# Editing a minibinder against HypA

The target was the hydrogenase maturation nickel metallochaperone HypA from a Chloroflexota bacterium.

Target sequence: MHEMRTAQRLVDEAVELMAEERAECVTDIEVVLDSAARLTADSVRQQFEVAAHGTPAEGAALHVRLAPGRYWCVDCTFEFSSLAPCGGACPRCGRRVLSLDGEAAAHVVAIGVAAP

Starting binder sequence: GLVEAPADFAEAIMARGGHAPILAPIGGELRKQYLRAVRKARALMRENPGDREIRARARLLMRVNRRKYLAELREYRRLLRAAKAYRQ

Modelled complex:
């Protein structure tokens, strides 16, 4: 299941970062979720609770931010970002745009750890 | 984005009296984002052989995204140095 694989990776990355910095528990995880992902914030949180059980990340608050899709208008030669699908159309000229996104992913970008 | 999210998160955590957050090593992902733009530009040129205008626009796409990548990488490295200095 794609959600469970993603959740497991998030737990592993958070615990690894925690261990590298010699902390003992993860209290918060900041996750950036690509807007093109098949994953929702709710589905990631649900699977995270399962994956984190029995680990130092158990009970950590998952802060999910959506990353807007990135696009290039070939004709206007500018880049723009949007959380909403643009329908392949430039907001300035209505012509073709290129999506600059790749595979949808969730990224751990920071963690918070317990105070001593 | 990938760089801005850690900065906002750090502010929120520290406002609650928590330790400064630990930043993930996202430099590789910033590079992947840039390389995707390069691949799109190269595909555009392959699909339009001999079109000088489209070729120039594809090169601009690459140049703009290289500048953005280097700026984001510089800011991310600045955040890393600040976080390490705080923990010293």
């Amino acid at each position: 299941m794609h959600e469970m694989r993603t959740a497991q990776r998030l737990v592993d990355e958070a615990v690894e970062l925690m261990a590298e910095e010699r902390a003992e528990c993860v209290t918060d995880i900041e996750v950036v979720l690509d807007s093109a992902a098949r994953l929702t914030a709710d589905s990631v949180r649900q699977q995270f609770e399962v994956a984190a059980h029995g680990t130092p990340a158990e009970g950590a608050a998952l802060h999910v931010r959506l990353a807007p899709g990135r696009y290039w208008c070939v004709d206007c030669t500018f880049e723009f970002s949007s959380l909403a699908p643009c329908g392949g159309a430039c907001p300035r000229c209505g012509r073709r745009v290129l999506s600059l996104d790749g595979e949808a992913a969730a990224h751990v970008v920071a963690i918070g750890v317990a105070a001593p | 984005g990938l760089v801005e999210a850690p900065a906002d998160f750090a502010e929120a955590i520290m406002a609650r009296g928590g330790h400064a957050p630990i930043l993930a090593p996202i430099g590789g992902e910033l590079r992947k984002q840039y390389l995707r733009a390069v691949r799109k530009a190269r595909a555009l040129m392959r699909e339009n052989p001999g079109d000088r205008e489209i070729r120039a626009r594809a090169r601009l796409l690459m140049r703009v995204n290289r500048r953005k990548y280097l700026a984001e990488l510089r800011e991310y490295r600045r955040l890393l140095r600040a976080a390490k200095a705080y923990r010293q």

All structures, and all gains or losses in binding, were computed rather than measured.

1. The binder edits P6->E and A37->E were predicted to impair binding severely. P6 had rested on target V109, and A37 had grazed target L100. The mutant could not be placed reliably, so its contacts were unknown. Charge beside these nonpolar side chains may have been costly. The starting design was kept.

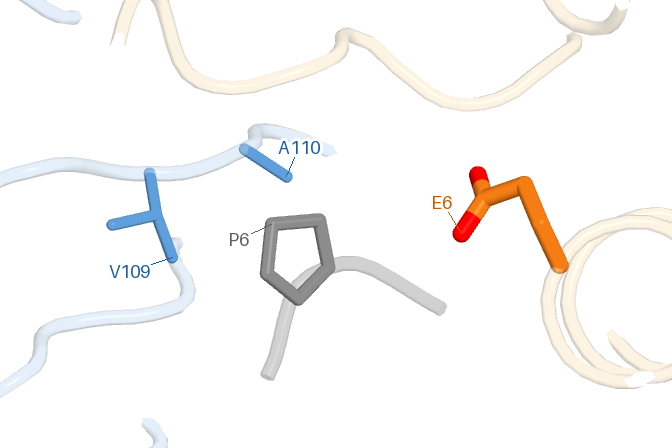
P6->E overlaid on the earlier pose, with the old side chain gray, the new one orange, and target V109 and A110 blue. Here and below, any dashes link polar atoms that lie close in one sampled model; the text counts only contacts that most of the models share.

2. With P21->Y, L44->H and L60->Y, predicted affinity decreased sharply. Y21 gained a hydrogen bond to target E30, and H44 still touched target V74, but binder positions 60 and 64 both lost target W72. Poorer packing on that broad aromatic ring may have outweighed the gains, though no single edit could be blamed.

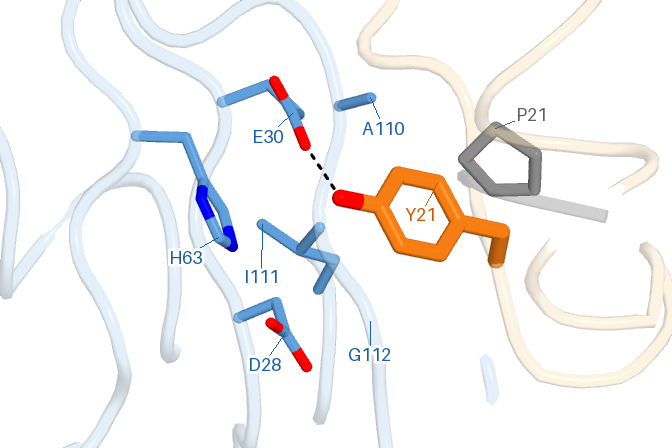
P21->Y beside target E30, A110, I111 and G112.

3. The mutant carrying I13->Q, I22->V and E72->A was far less likely to bind, by the model. Q13, in the first helix, let go of target D28. On the binder's strand, the shorter V22 kept the backbone hydrogen bond to target I111 but no longer reached target L17. Position 72 had no stable contact before or after. The pose also shifted, and binder L2 lost target V32 and H107.

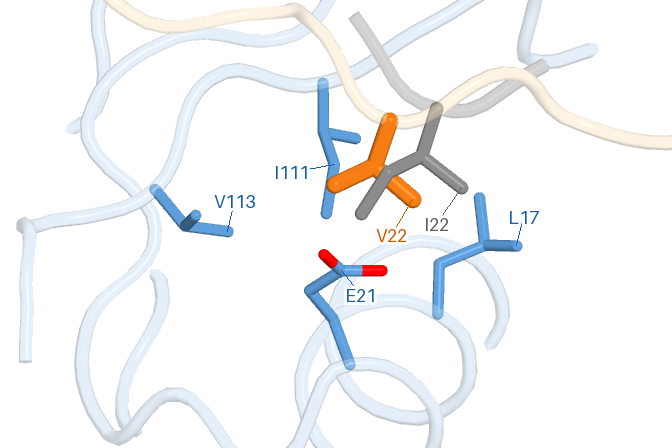
I22->V among target L17, E21, I111 and V113.

4. D8->T with I22->N was expected to give a much weaker binder. D8 had formed a salt bridge with target R65, while I22 had nestled against target L17, I111 and V113. No dependable pose emerged, but a polar amide plausibly suited that greasy patch poorly, and threonine could not replace the charge.

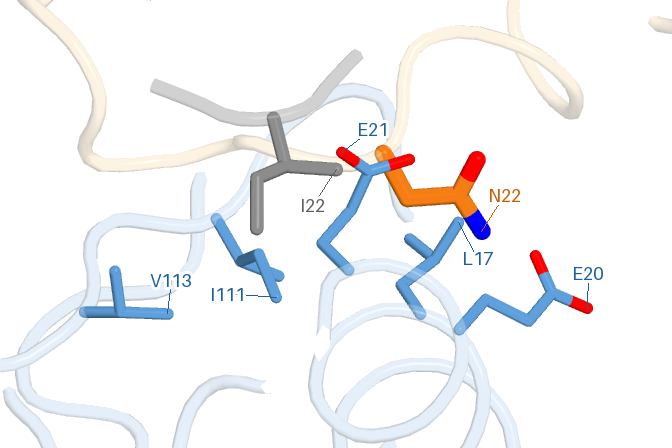
I22->N superimposed on the earlier pose, near target L17, E21, I111 and V113.

5. H19->K and V64->I left predicted affinity about the same. H19 had lain against target A115, which K19 only brushed. I64 met target W72 as valine had, suggesting that either branched side chain could serve there. The starting sequence remained the best design so far.

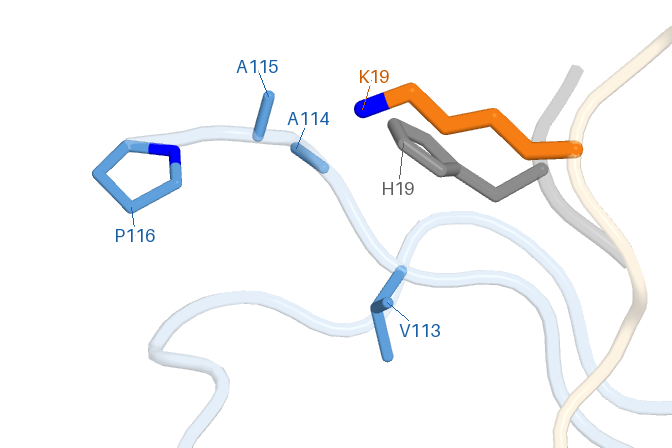
H19->K alongside target V113, A114, A115 and P116.

6. Together, L2->Y, I13->N and L61->Y were predicted to impair binding. Y2 hydrogen-bonded to target H107 but lost target V109, Y61 added a hydrogen bond to target E79, and N13 lost target D28. The new polar bonds apparently did not repay the packing surrendered by the first helix.

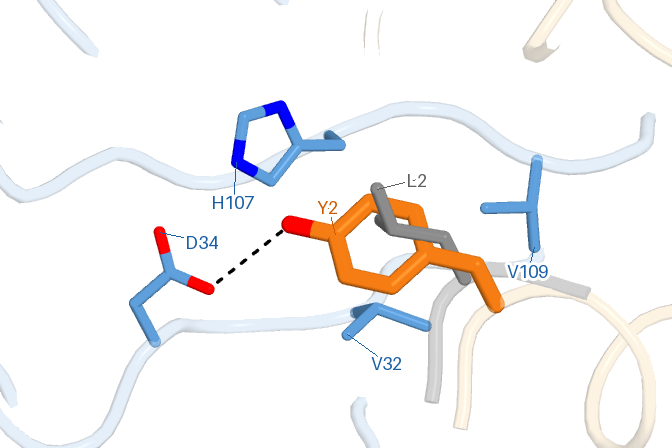
L2->Y with target V32, D34, H107 and V109.

7. By the model, a mutant with F9->W and A24->G was about as likely to bind as the starting design. F9 had spread across target D28, I29, E30, H63, A110 and I111, of which W9 retained E30 and A110. G24 lost its packing but kept the backbone hydrogen bond to target V109. New contacts from binder R36 to target L100 and D101 may have compensated. Neither edit was kept.

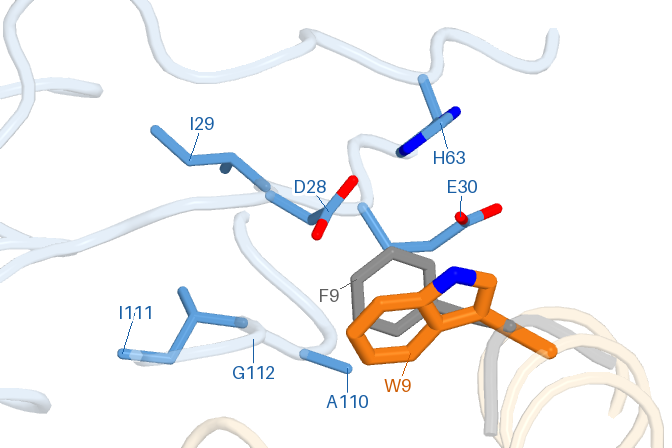
F9->W against target D28, I29, E30, H63, A110 and I111.

8. R57->K and Q65's introduction by N65->Q, both in the third helix, increased predicted affinity. K57 gave up target V74, preserved the salt bridge to target D75 and added a hydrogen bond to that residue's backbone. Q65 bonded to target E79, whereas N65 had also reached target R70. Lysine may have fitted the loop around D75 better, although the edits were not tested separately. This mutant became the best design so far.

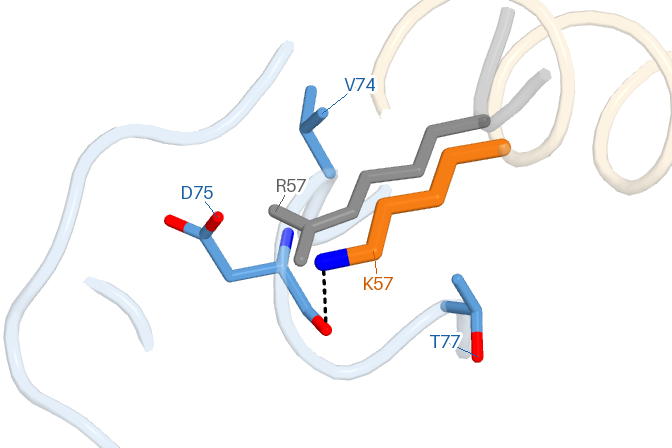
R57->K next to target V74, D75 and T77.

9. I13->M and R67->A made little difference to predicted binding. In the best design so far, I13 only skimmed target G112, whereas M13 leaned on target D28. Position 67 had no lasting contact in either form. Another nonpolar side chain thus seemed acceptable at 13, but the edits were not carried forward.

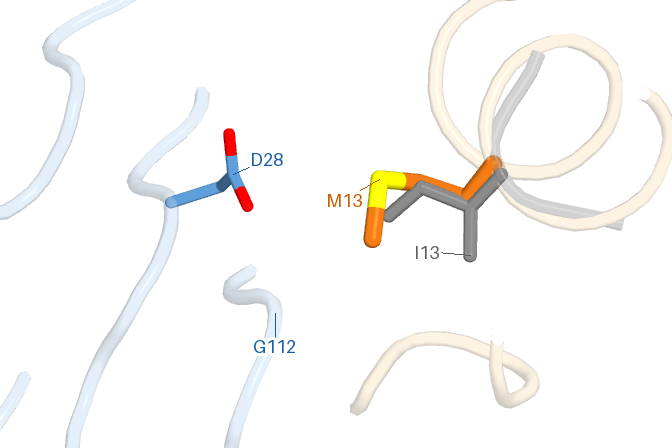
I13->M near target D28 and G112.

10. Combining L35->Q, K57->R and Q65->H yielded what was expected to be a weaker binder. Arginine retained the salt bridge to target D75 but lacked the bond to its backbone. H65 exchanged a hydrogen bond with target E79 for packing against target W72 and L100, while position 35 stayed off the interface. Either lost hydrogen bond could have mattered.

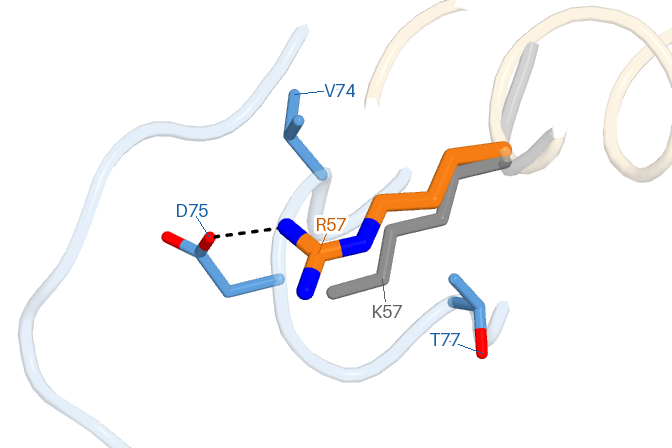
K57->R beside target V74, D75 and T77.

11. D8->E, A20->S and V64->I were predicted to improve binding. D8 by then scarcely reached target R65, and the longer glutamate formed a salt bridge with it. S20 gained a backbone hydrogen bond to target V113, extending the pairing between binder and target strands. I64 stayed on target W72. Since V64->I had also appeared in the neutral fifth mutant, the other edits seemed the likelier contributors. All three were carried forward.

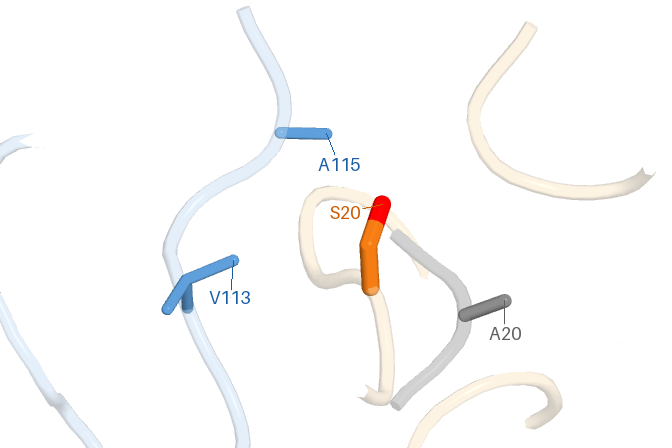
A20->S with target V113 and A115.

12. Predicted affinity decreased with E8->Q and F9->M. The salt bridge to target R65 became an ordinary hydrogen bond, and M9 held target E30, A110 and I111 but lost D28, H63 and G112. Both the negative charge and the ring's breadth may have been useful, and the eleventh mutant remained the best design so far.

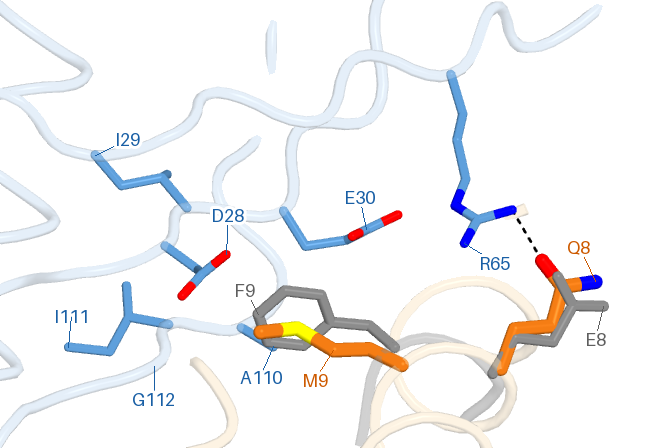
F9->M and E8->Q facing target D28, E30, R65, A110 and I111.

13. R16->Q and L23->W made binding much less likely, by the model. Neutral Q16 lost the salt bridge to target D28. W23, like leucine, only grazed target L17, V109 and A110, so its bulk added little. Binder G18 also lost its backbone bond to target A115. The missing charge pair, a disturbed strand or both could have been responsible.

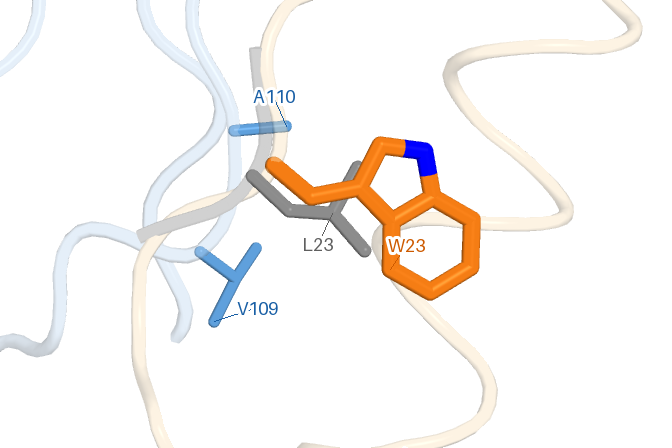
L23->W near target V109 and A110.

14. The mutant with A5->L and P21->F was expected to be a far weaker binder. A5 had sat against target E30, whereas L5 merely brushed target R65. F21 settled on target I111, but binder P6 lost target V109, and F9 lost target D28 and H63. The larger side chains may have unseated the first helix.

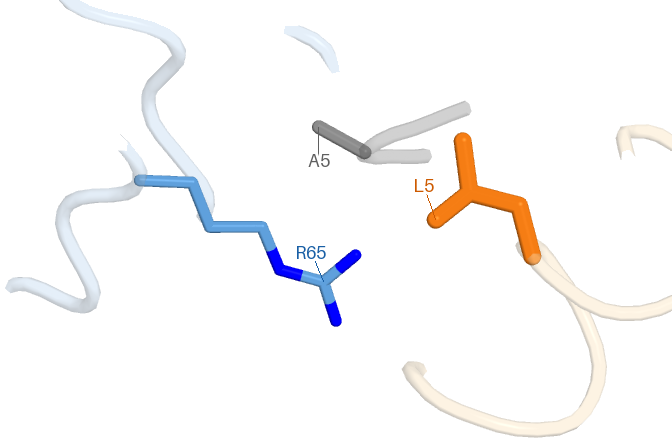
A5->L by target R65, with the old binder overlaid on the new pose.

15. L2->K and K57->L brought a large decrease in predicted affinity. L2 had contacted target V32 and H107, and K57 had paired with target D75. The model found no trustworthy pose. Putting charge on a largely nonpolar patch while removing it from a salt bridge offered a plausible explanation.

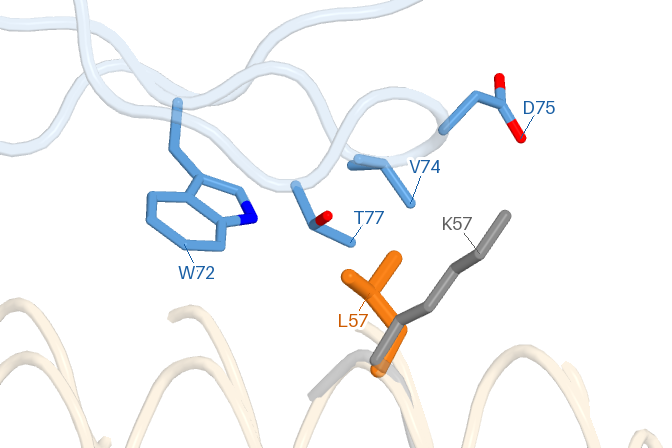
K57->L placed on the earlier pose, with target W72, V74, D75 and T77.

16. G1->M and P6->A made the design more likely to bind, by the model. Glycine had hardly touched target V32, whereas methionine lay along target R65, L66 and A67. A6 kept proline's contact with target V109, binder L2 regained that residue, and A5 moved from target E30 to R65. Added packing and alanine's preference for helices may both have helped. Both edits joined the best design so far.

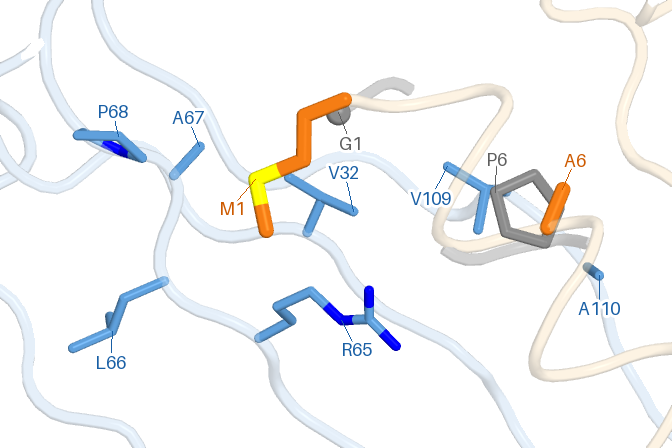
G1->M and P6->A among target V32, R65, L66, A67 and V109.

17. L23->K with P25->G was predicted to impair binding. Where leucine had made only glancing contacts, K23 formed a salt bridge with target E13 and a backbone bond with target V109. G25 lost a faint contact with target L17. Binder H19 gained a backbone bond to target V113, but G18 and S20 lost theirs to target A115 and V113. Rearranged strand pairing and a more flexible loop may have outweighed the gains.

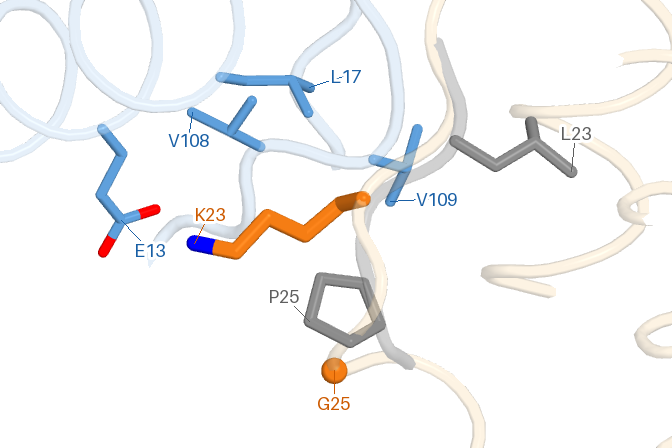
L23->K and P25->G near target E13, L17, V108 and V109, with the old binder overlaid on the new pose.

The sixteenth mutant was the best overall, with a confidently modelled interface and much stronger predicted binding than the start. It carried G1->M, P6->A, D8->E, A20->S, R57->K, V64->I and N65->Q.

Final binder sequence: MLVEAAAEFAEAIMARGGHSPILAPIGGELRKQYLRAVRKARALMRENPGDREIRAKARLLMRIQRRKYLAELREYRRLLRAAKAYRQ

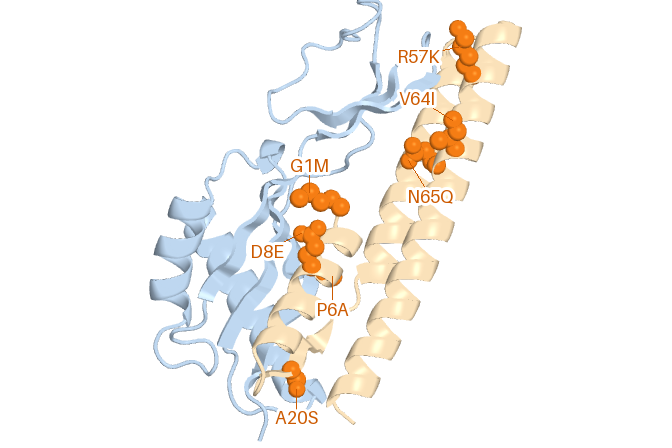
The final complex, with the target pale blue, the binder pale orange and side chains that differ from the start as orange spheres.

The predictions favored a binder that paired its backbone with the target's strand and adjoining loop, through binder G18, S20, I22 and A24 opposite target A115, V113, I111 and V109. Isoleucine at 22 suited the nonpolar patch there. In and beside the first helix, they favored nonpolar side chains at 1, 2 and 13, small ones at 5 and 6, and an aromatic ring at 9, flanked by E8 and R16 pairing with target R65 and D28. In the third helix, they favored K57 at target D75, Q65 at target E79, and aliphatic residues at 60, 61 and 64 around target W72 and T77.

Because edits came in groups, the warnings were tentative. The predictions disfavored mutants with charge at binder positions 2 or 6, polar amides at 13 or 22, aromatic bulk at 21 or 23, or no charge at 8, 16 or 57. New contacts were generally a poor trade when established packing or strand pairing was disrupted.